The target is a bacterial ADP-ribosylation/crystallin J1 protein: MTAIRPKTTVLYRPIGRKELDLIAESGFLAFPPRLPGQPIFYPVLNESYATQIARDWNTNDAASGFVGFVTRFRVRSAFLARYEVKTVGGSAHQEYWIPAEDLDEFNQNLDGPIEVIAEFLPRGRSA

The starting nanobody, numbered sequentially like the target, is: EVQLVESGGGVVQPGGSLRLSCVASRITSSLNTMAWYRQTPGNQRDWLATILGRSYKSYADSVKGRFTVSRDNAKNTVYLQMNSLRPEDTALYYCRDVREDYWGQGTLVTVSS

Computed backbone of the complex, before any changes:
């Protein structure tokens, strides 16, 4: 017997230390609420886009703790159908713009844990 | 499939120390995410600590400064060093492979006054 499974979309998000602490506290089940000046949550469709941000931006960002991580997660595609994919710059720079007020529902539509797939530290350190 | 075996539990006096071990049958990725939890009867499992990658460790506020998570990849083992133990630390302690969502069977820690 073949079970019908909900379709999911793989998304990525570059994050810093503070966001990872909160994700870990949630059991890797939820992204934290947006801060007051952050009205949009930005999951991205391209692993390379998330990697570029984590490696090059987060590692130079004090609020990120000068570290970058790439997260990968699955979201029910029916939920994402409410939103447009935004292309920001080149064709490999695609993301969703999820309003902060929708983030709790976004989290309820995650399928499985949020996975950390890459870790970046600041450049210039000797091995 | 991953099998996890916790060990190192026992009876200890308040202020004492224990080191728990979690042996994994295999490392599932270079960024394997492992976590420690504990549970008292009638309650949900409480998160304590997470280790992932080469450098990331995090702790629940209730254990920060007293507990340290570490790993030895050559032995496929994750450790929880527990210092300054208190009676409220009495619980069944579990390790978890977060990616695969596997749990060990637990090791009992009793902190008796």
């Amino acid at each position: 017997m073949t079970a019908i499974r909900p379709k999911t979309t793989v998304l990525y998000r570059p994050i810093g230390r503070k966001e990872l602490d909160l994700i870990a506290e949630s059991g890797f089940l939820a992204f934290p609420p947006r801060l007051p000046g952050q009205p949009i949550f930005y999951p991205v469709l391209n692993e390379s886009y998330a990697t570029q941000i984590a490696r090059d931006w987060n590692t130079n960002d004090a609020a990120s703790g000068f570290v970058g991580f790439v997260t990968r997660f699955r979201v029910r595609s029916a939920f994402l159908a409410r939103y447009e994919v935004k292309t920001v710059g080149g064709s490999a720079h695609q993301e969703y713009w999820i309003p902060a007020e929708d983030l709790d529902e976004f989290n309820q539509n995650l399928d499985g844990p949020i996975e950390v797939i890459a870790e970046f530290l600041p450049r210039g350190r000797s091995a | 499939e991953v099998q996890l075996v916790e060990s190192g539990g026992g009876v200890v006096q308040p202020g004492g120390s224990l080191r728990l071990s979690c042996v994994a049958s295999r490392i599932t990725s270079s960024l394997n995410t492992m976590a420690w939890y504990r549970q008292t009867p009638g309650n949900q499992r409480d998160w304590l600590a997470t280790i992932l990658g080469r450098s990331y460790k995090s702790y629940a506020d209730s254990v920060k400064g007293r507990f340290t998570v570490s790993r030895d990849n050559a032995k496929n083992t994750v450790y929880l060093q527990m210092n300054s133990l208190r009676p409220e630390d009495t619980a069944l302690y579990y390790c978890r492979d977060v990616r695969e969502d596997y749990w060990g069977q637990g090791t009992l820690v009793t902190v008796s006054s």

Every structure and binding change here is a computer prediction, with nothing measured in the lab.

Does R54->D in the nanobody do anything to binding? Yes, it is predicted to weaken it sharply. R54 sits in CDR2, where its backbone hydrogen-bonds to target E119, and the variant has no reliable docked position. Aspartate could make the same backbone bond, so the trouble may be a negative charge beside that glutamate. The starting design remains the parent, the best so far.

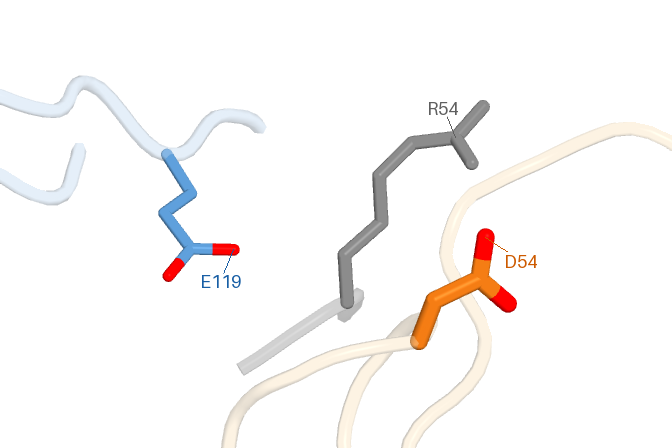
R54->D near target E119, with the old side chain gray, the new one orange and target residues blue. Here and below, any dashes link polar atoms that lie close in one sampled model; some don't hold up in repeat predictions, and the text doesn't count them.

Quick check on S58->A: gain, loss, or wash? A large predicted loss. This CDR2 serine only grazes target R17, D21 and A24, yet without its hydroxyl the nanobody can't be placed with confidence. Such light contacts don't explain the drop, and the parent stands.

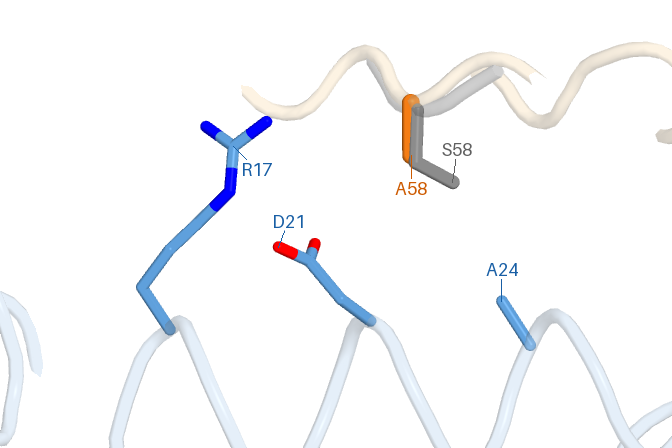
S58->A with target R17, D21 and A24.

Is T33->M + S58->A a favourable change? Yes, in the prediction. In CDR1, T33 rests against target F28, while the longer, flexible methionine reaches both F28 and E115. A58 just brushes R17 and D21, and the nanobody gives up contacts from L31 to target I117 and A118, and from L52 to target L20. Since S58->A alone does badly, methionine appears to make the difference, perhaps by bridging the target's F28 loop and E115 strand. Both mutations enter the parent.

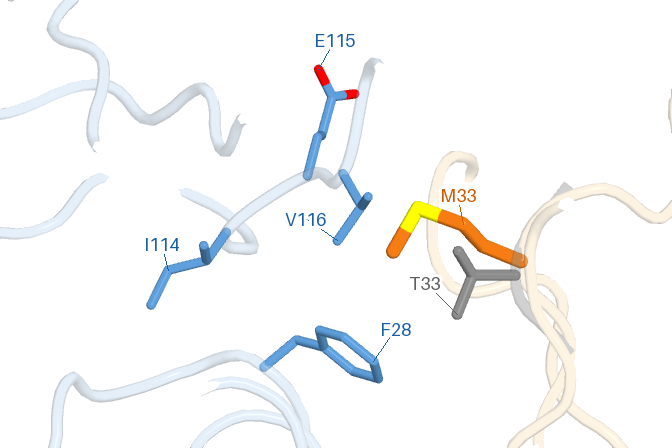
T33->M among target F28, E115 and V116.

Does binding get better or worse with Y56->N + R99->A? Much worse, the model suggests, with no dependable complex. Y56 in CDR2 lies against target R17, L20 and F69 and hydrogen-bonds to D21 and the backbones of L20 and D21. R99 in CDR3 forms a salt bridge with target E115. Asparagine lacks the ring and alanine the charge, so either could be responsible. Neither is kept.

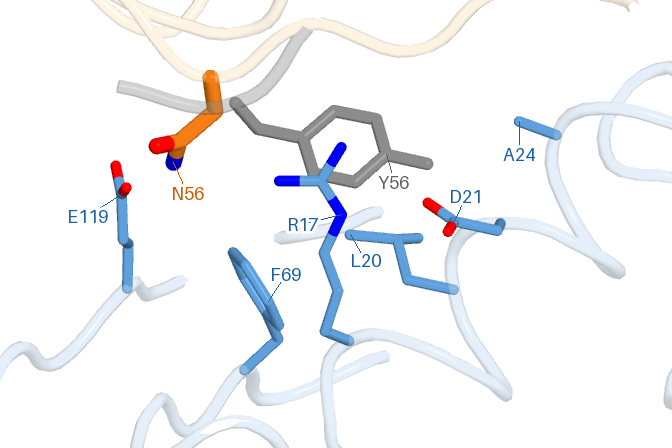
Y56->N overlaid on the parent's pose, near target R17, L20, D21 and F69.

Where does Y56->R stand, upgrade or downgrade? It is a steep predicted downgrade, again without a trustworthy pose. Arginine might pair with target D21, but it also brings positive charge toward R17. The site probably suits tyrosine's combination of a ring for packing and a hydroxyl for hydrogen bonding, so Y56 stays.

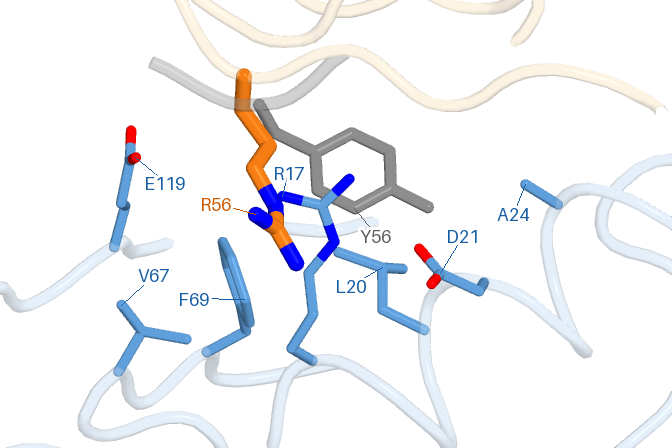
Y56->R overlaid on the parent's pose, near target R17, L20, D21 and F69.

Does S30->D change binding at all? Yes, it is expected to strengthen it. Neither serine nor aspartate at this CDR1 position touches the target consistently, so contacts offer no explanation. An effect on loop shape is possible, but only a guess. D30 joins the parent.

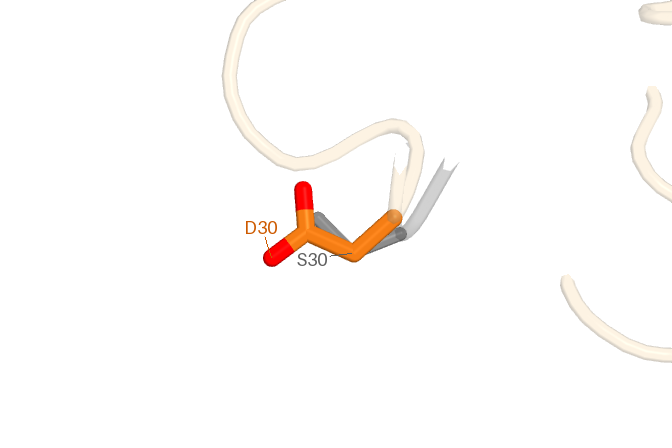
S30->D, with no target residue close enough to show.

Gain, loss, or wash for L52->K + A58->Q? A heavy computed loss, leaving no convincing complex. L52 in CDR2 nestles against target F28 and V116, a greasy spot where lysine's charge is probably unwelcome. Glutamine also adds bulk where A58 skims target R17 and D21. Their effects can't be separated, and both are dropped.

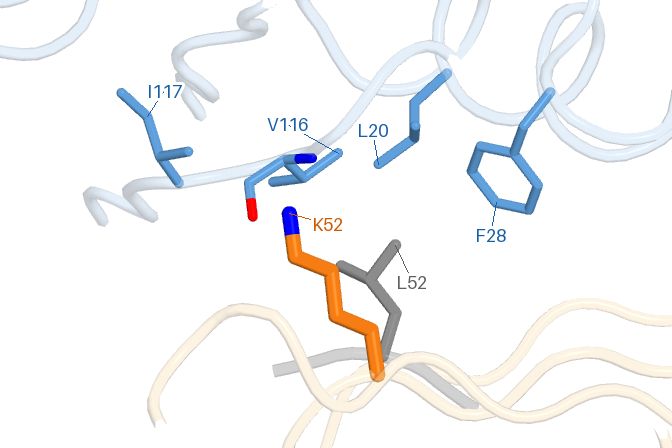
L52->K overlaid on the parent's pose, near target L20, F28 and V116.

Would M33->Y + L52->I be favourable for binding? No, it is predicted to be strongly unfavourable, and the docking becomes uncertain. Both parent residues touch target F28, with M33 also reaching E115 and L52 reaching V116. A rigid ring and a side chain that branches nearer the backbone may fit this shared patch poorly, though either alone could be at fault. The parent is unchanged.

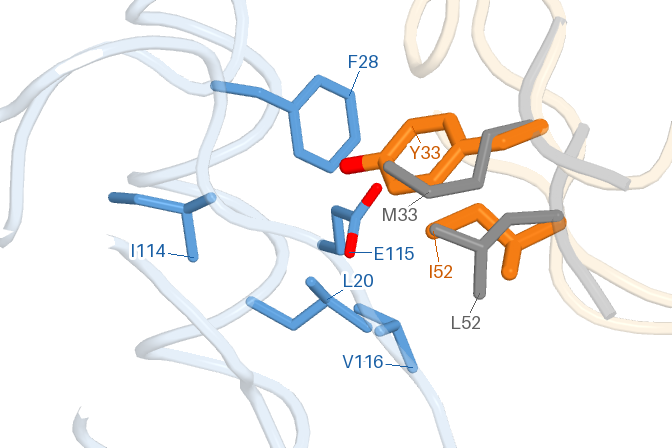
M33->Y + L52->I overlaid on the parent's pose, near target F28, E115 and V116.

Is binding worse or better with N32->T + G53->K? Better, according to the model. In CDR1, N32 grazes target V116, while T32 has no lasting contact. In CDR2, G53 hardly meets target E119, but K53 hydrogen-bonds to it through the backbone. Nanobody L52 and R54 now also press against E119, and Y56 adds a backbone bond to it, although S55 loses one bond there and L52 leaves target F28. A closer fit around E119 may explain the gain, but credit belongs to the pair, and both carry forward.

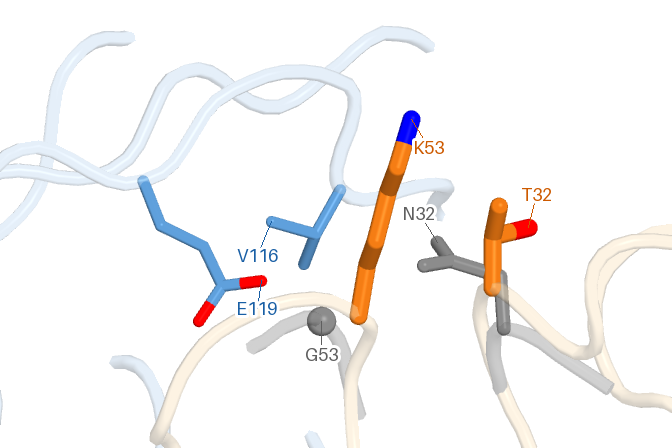
N32->T + G53->K with target V116 and E119.

Should S55->T + R99->M count as an upgrade or a downgrade? A predicted downgrade. T55 in CDR2 keeps serine's backbone bond to target E119, and M99 leans on E115 as arginine does. Losing positive charge or adding a methyl group might matter, but the unchanged contacts don't say which. The parent holds.

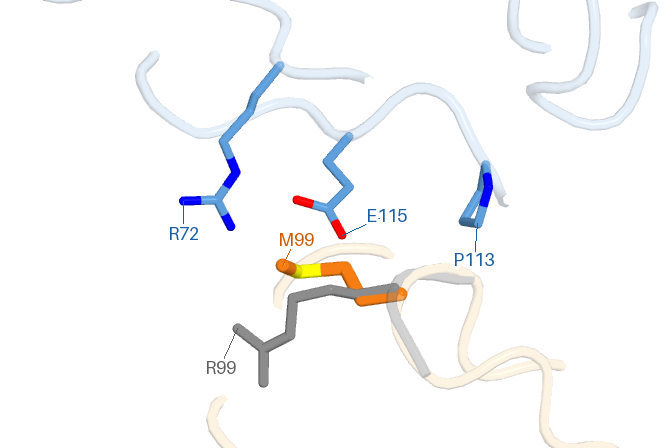
R99->M with target R72, P113 and E115.

Does R96->H + R99->H do anything to binding? Yes, it weakens it in the model. In CDR3, R96 hydrogen-bonds to the backbone of target G27, while the shorter histidine makes no stable contact. H99 keeps E115 and adds I117 and a bond to the V116 backbone. Elsewhere the nanobody gains some packing, but Y56 and K57 lose backbone bonds to target E119 and R17. The losses may outweigh the gains, and neither mutation is kept.

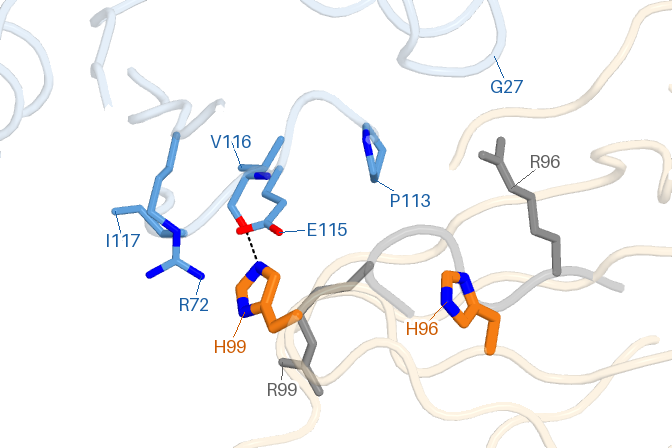
R96->H + R99->H with target G27, E115, V116 and I117.

And M33->R + T50->M: gain, loss, or wash? A large modelled loss, with no settled binding position. M33 now covers target F28, E115 and V116, and T50 in CDR2 also touches F28. Arginine could complement E115, but charge on this largely hydrophobic patch, or crowding from the longer M50, may cost more. The parent keeps M33 and T50.

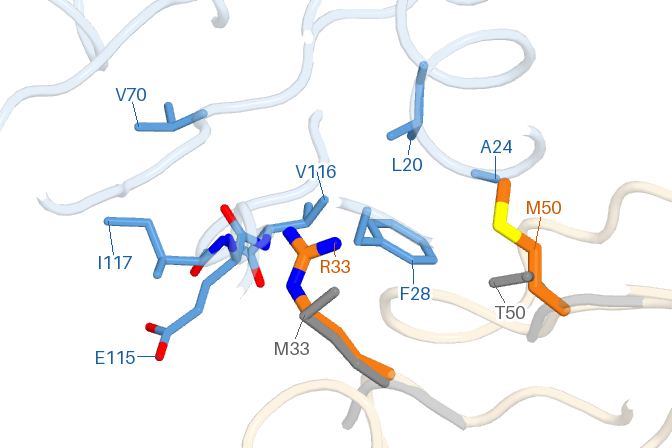
M33->R + T50->M overlaid on the parent's pose, near target F28, E115 and V116.

Is R99->V a favourable change? Yes, favourable as computed. R99 lies against target E115, whereas valine meets I117 and bonds to R72 through its own backbone. The interface shifts too: nanobody T32 reaches I117, framework W47 moves from target A24 and E25 to G27 and F28, and S55 loses its backbone bond to E119. A compact hydrophobic side chain plausibly suits I117 and takes positive charge away from R72. V99 goes into the parent.

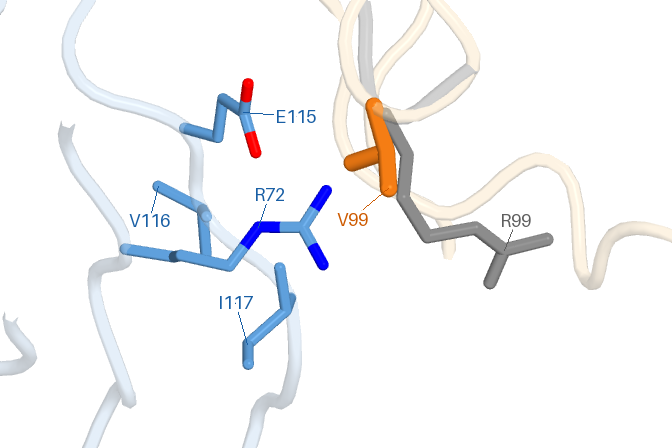
R99->V with target R72, E115 and I117, the parent overlaid on the new pose.

Does binding get better or worse with T32->G + V98->R? Far worse, by prediction. Glycine gives up T32's contact with target I117, and in CDR3 arginine trades V98's packing on target P113 for a bond to the G27 backbone. Nanobody S55 picks up target E119 and L121, but W47 leaves G27 and F28, and L52 leaves F69. The new contacts seem a poor exchange for the lost packing, so the parent stays.

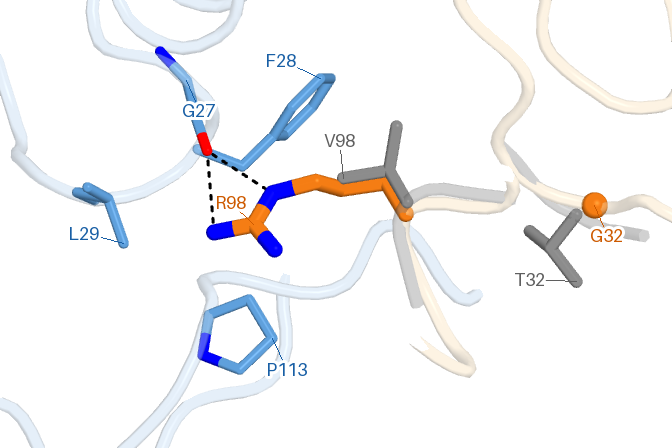
T32->G + V98->R with target G27, F28 and P113, the parent overlaid on the new pose.

Is T50->I + Y56->N an upgrade or a downgrade? A major predicted downgrade, with no credible pose. Isoleucine enlarges a residue already against target F28, while asparagine removes the ring lying on R17, L20 and D21. That fits the earlier Y56 results, though I50 may contribute. Neither is adopted.

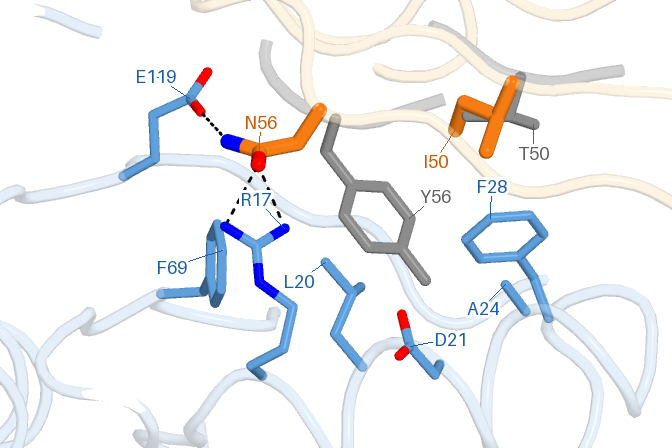
T50->I + Y56->N with target R17, L20, D21 and F28.

Does M33->W + R96->D affect binding? Yes, it is expected to weaken it severely, and the nanobody can't be docked reliably. Tryptophan may be too bulky for methionine's place against target F28, E115 and V116. R96 by now only skims target P113, but aspartate reverses its charge. The blame can't be assigned, and the parent is retained.

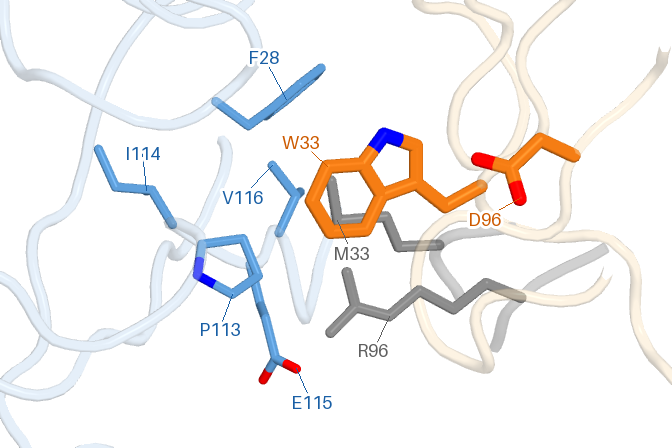
M33->W + R96->D with target F28, P113, E115 and V116.

The best design carries S30->D + N32->T + T33->M + G53->K + S58->A + R99->V. It has a confidently modelled interface and is predicted to bind far better than the start.

Its sequence is: EVQLVESGGGVVQPGGSLRLSCVASRITSDLTMMAWYRQTPGNQRDWLATILKRSYKAYADSVKGRFTVSRDNAKNTVYLQMNSLRPEDTALYYCRDVVEDYWGQGTLVTVSS

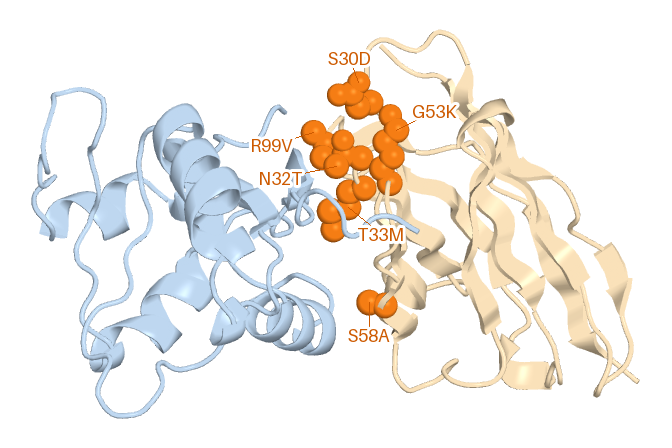
The final complex, with the target pale blue, the nanobody pale orange and the side chains changed from the start as orange spheres.

So what does this target want? The predictions favour snug, uncharged packing around its F28 and V116, supplied by the nanobody's flexible M33 and leucine at 52, with W47, T50 and A58 also meeting F28. They favour tyrosine at nanobody position 56, lying on the target's R17, L20 and D21 helix and hydrogen-bonding to D21. Target E119 takes backbone bonds from K53 and R54, both positively charged. Compact side chains complete the interface, with nanobody T32 and V99 on target I117 and V98 on P113. D30 also helps in the model, for no visible reason.

The predictions argue most directly against aspartate at nanobody position 54, arginine in place of Y56, and A58 without M33. Rings or charge at 33, larger residues at 50 and replacements for L52 also look risky, though these appear only in paired mutations.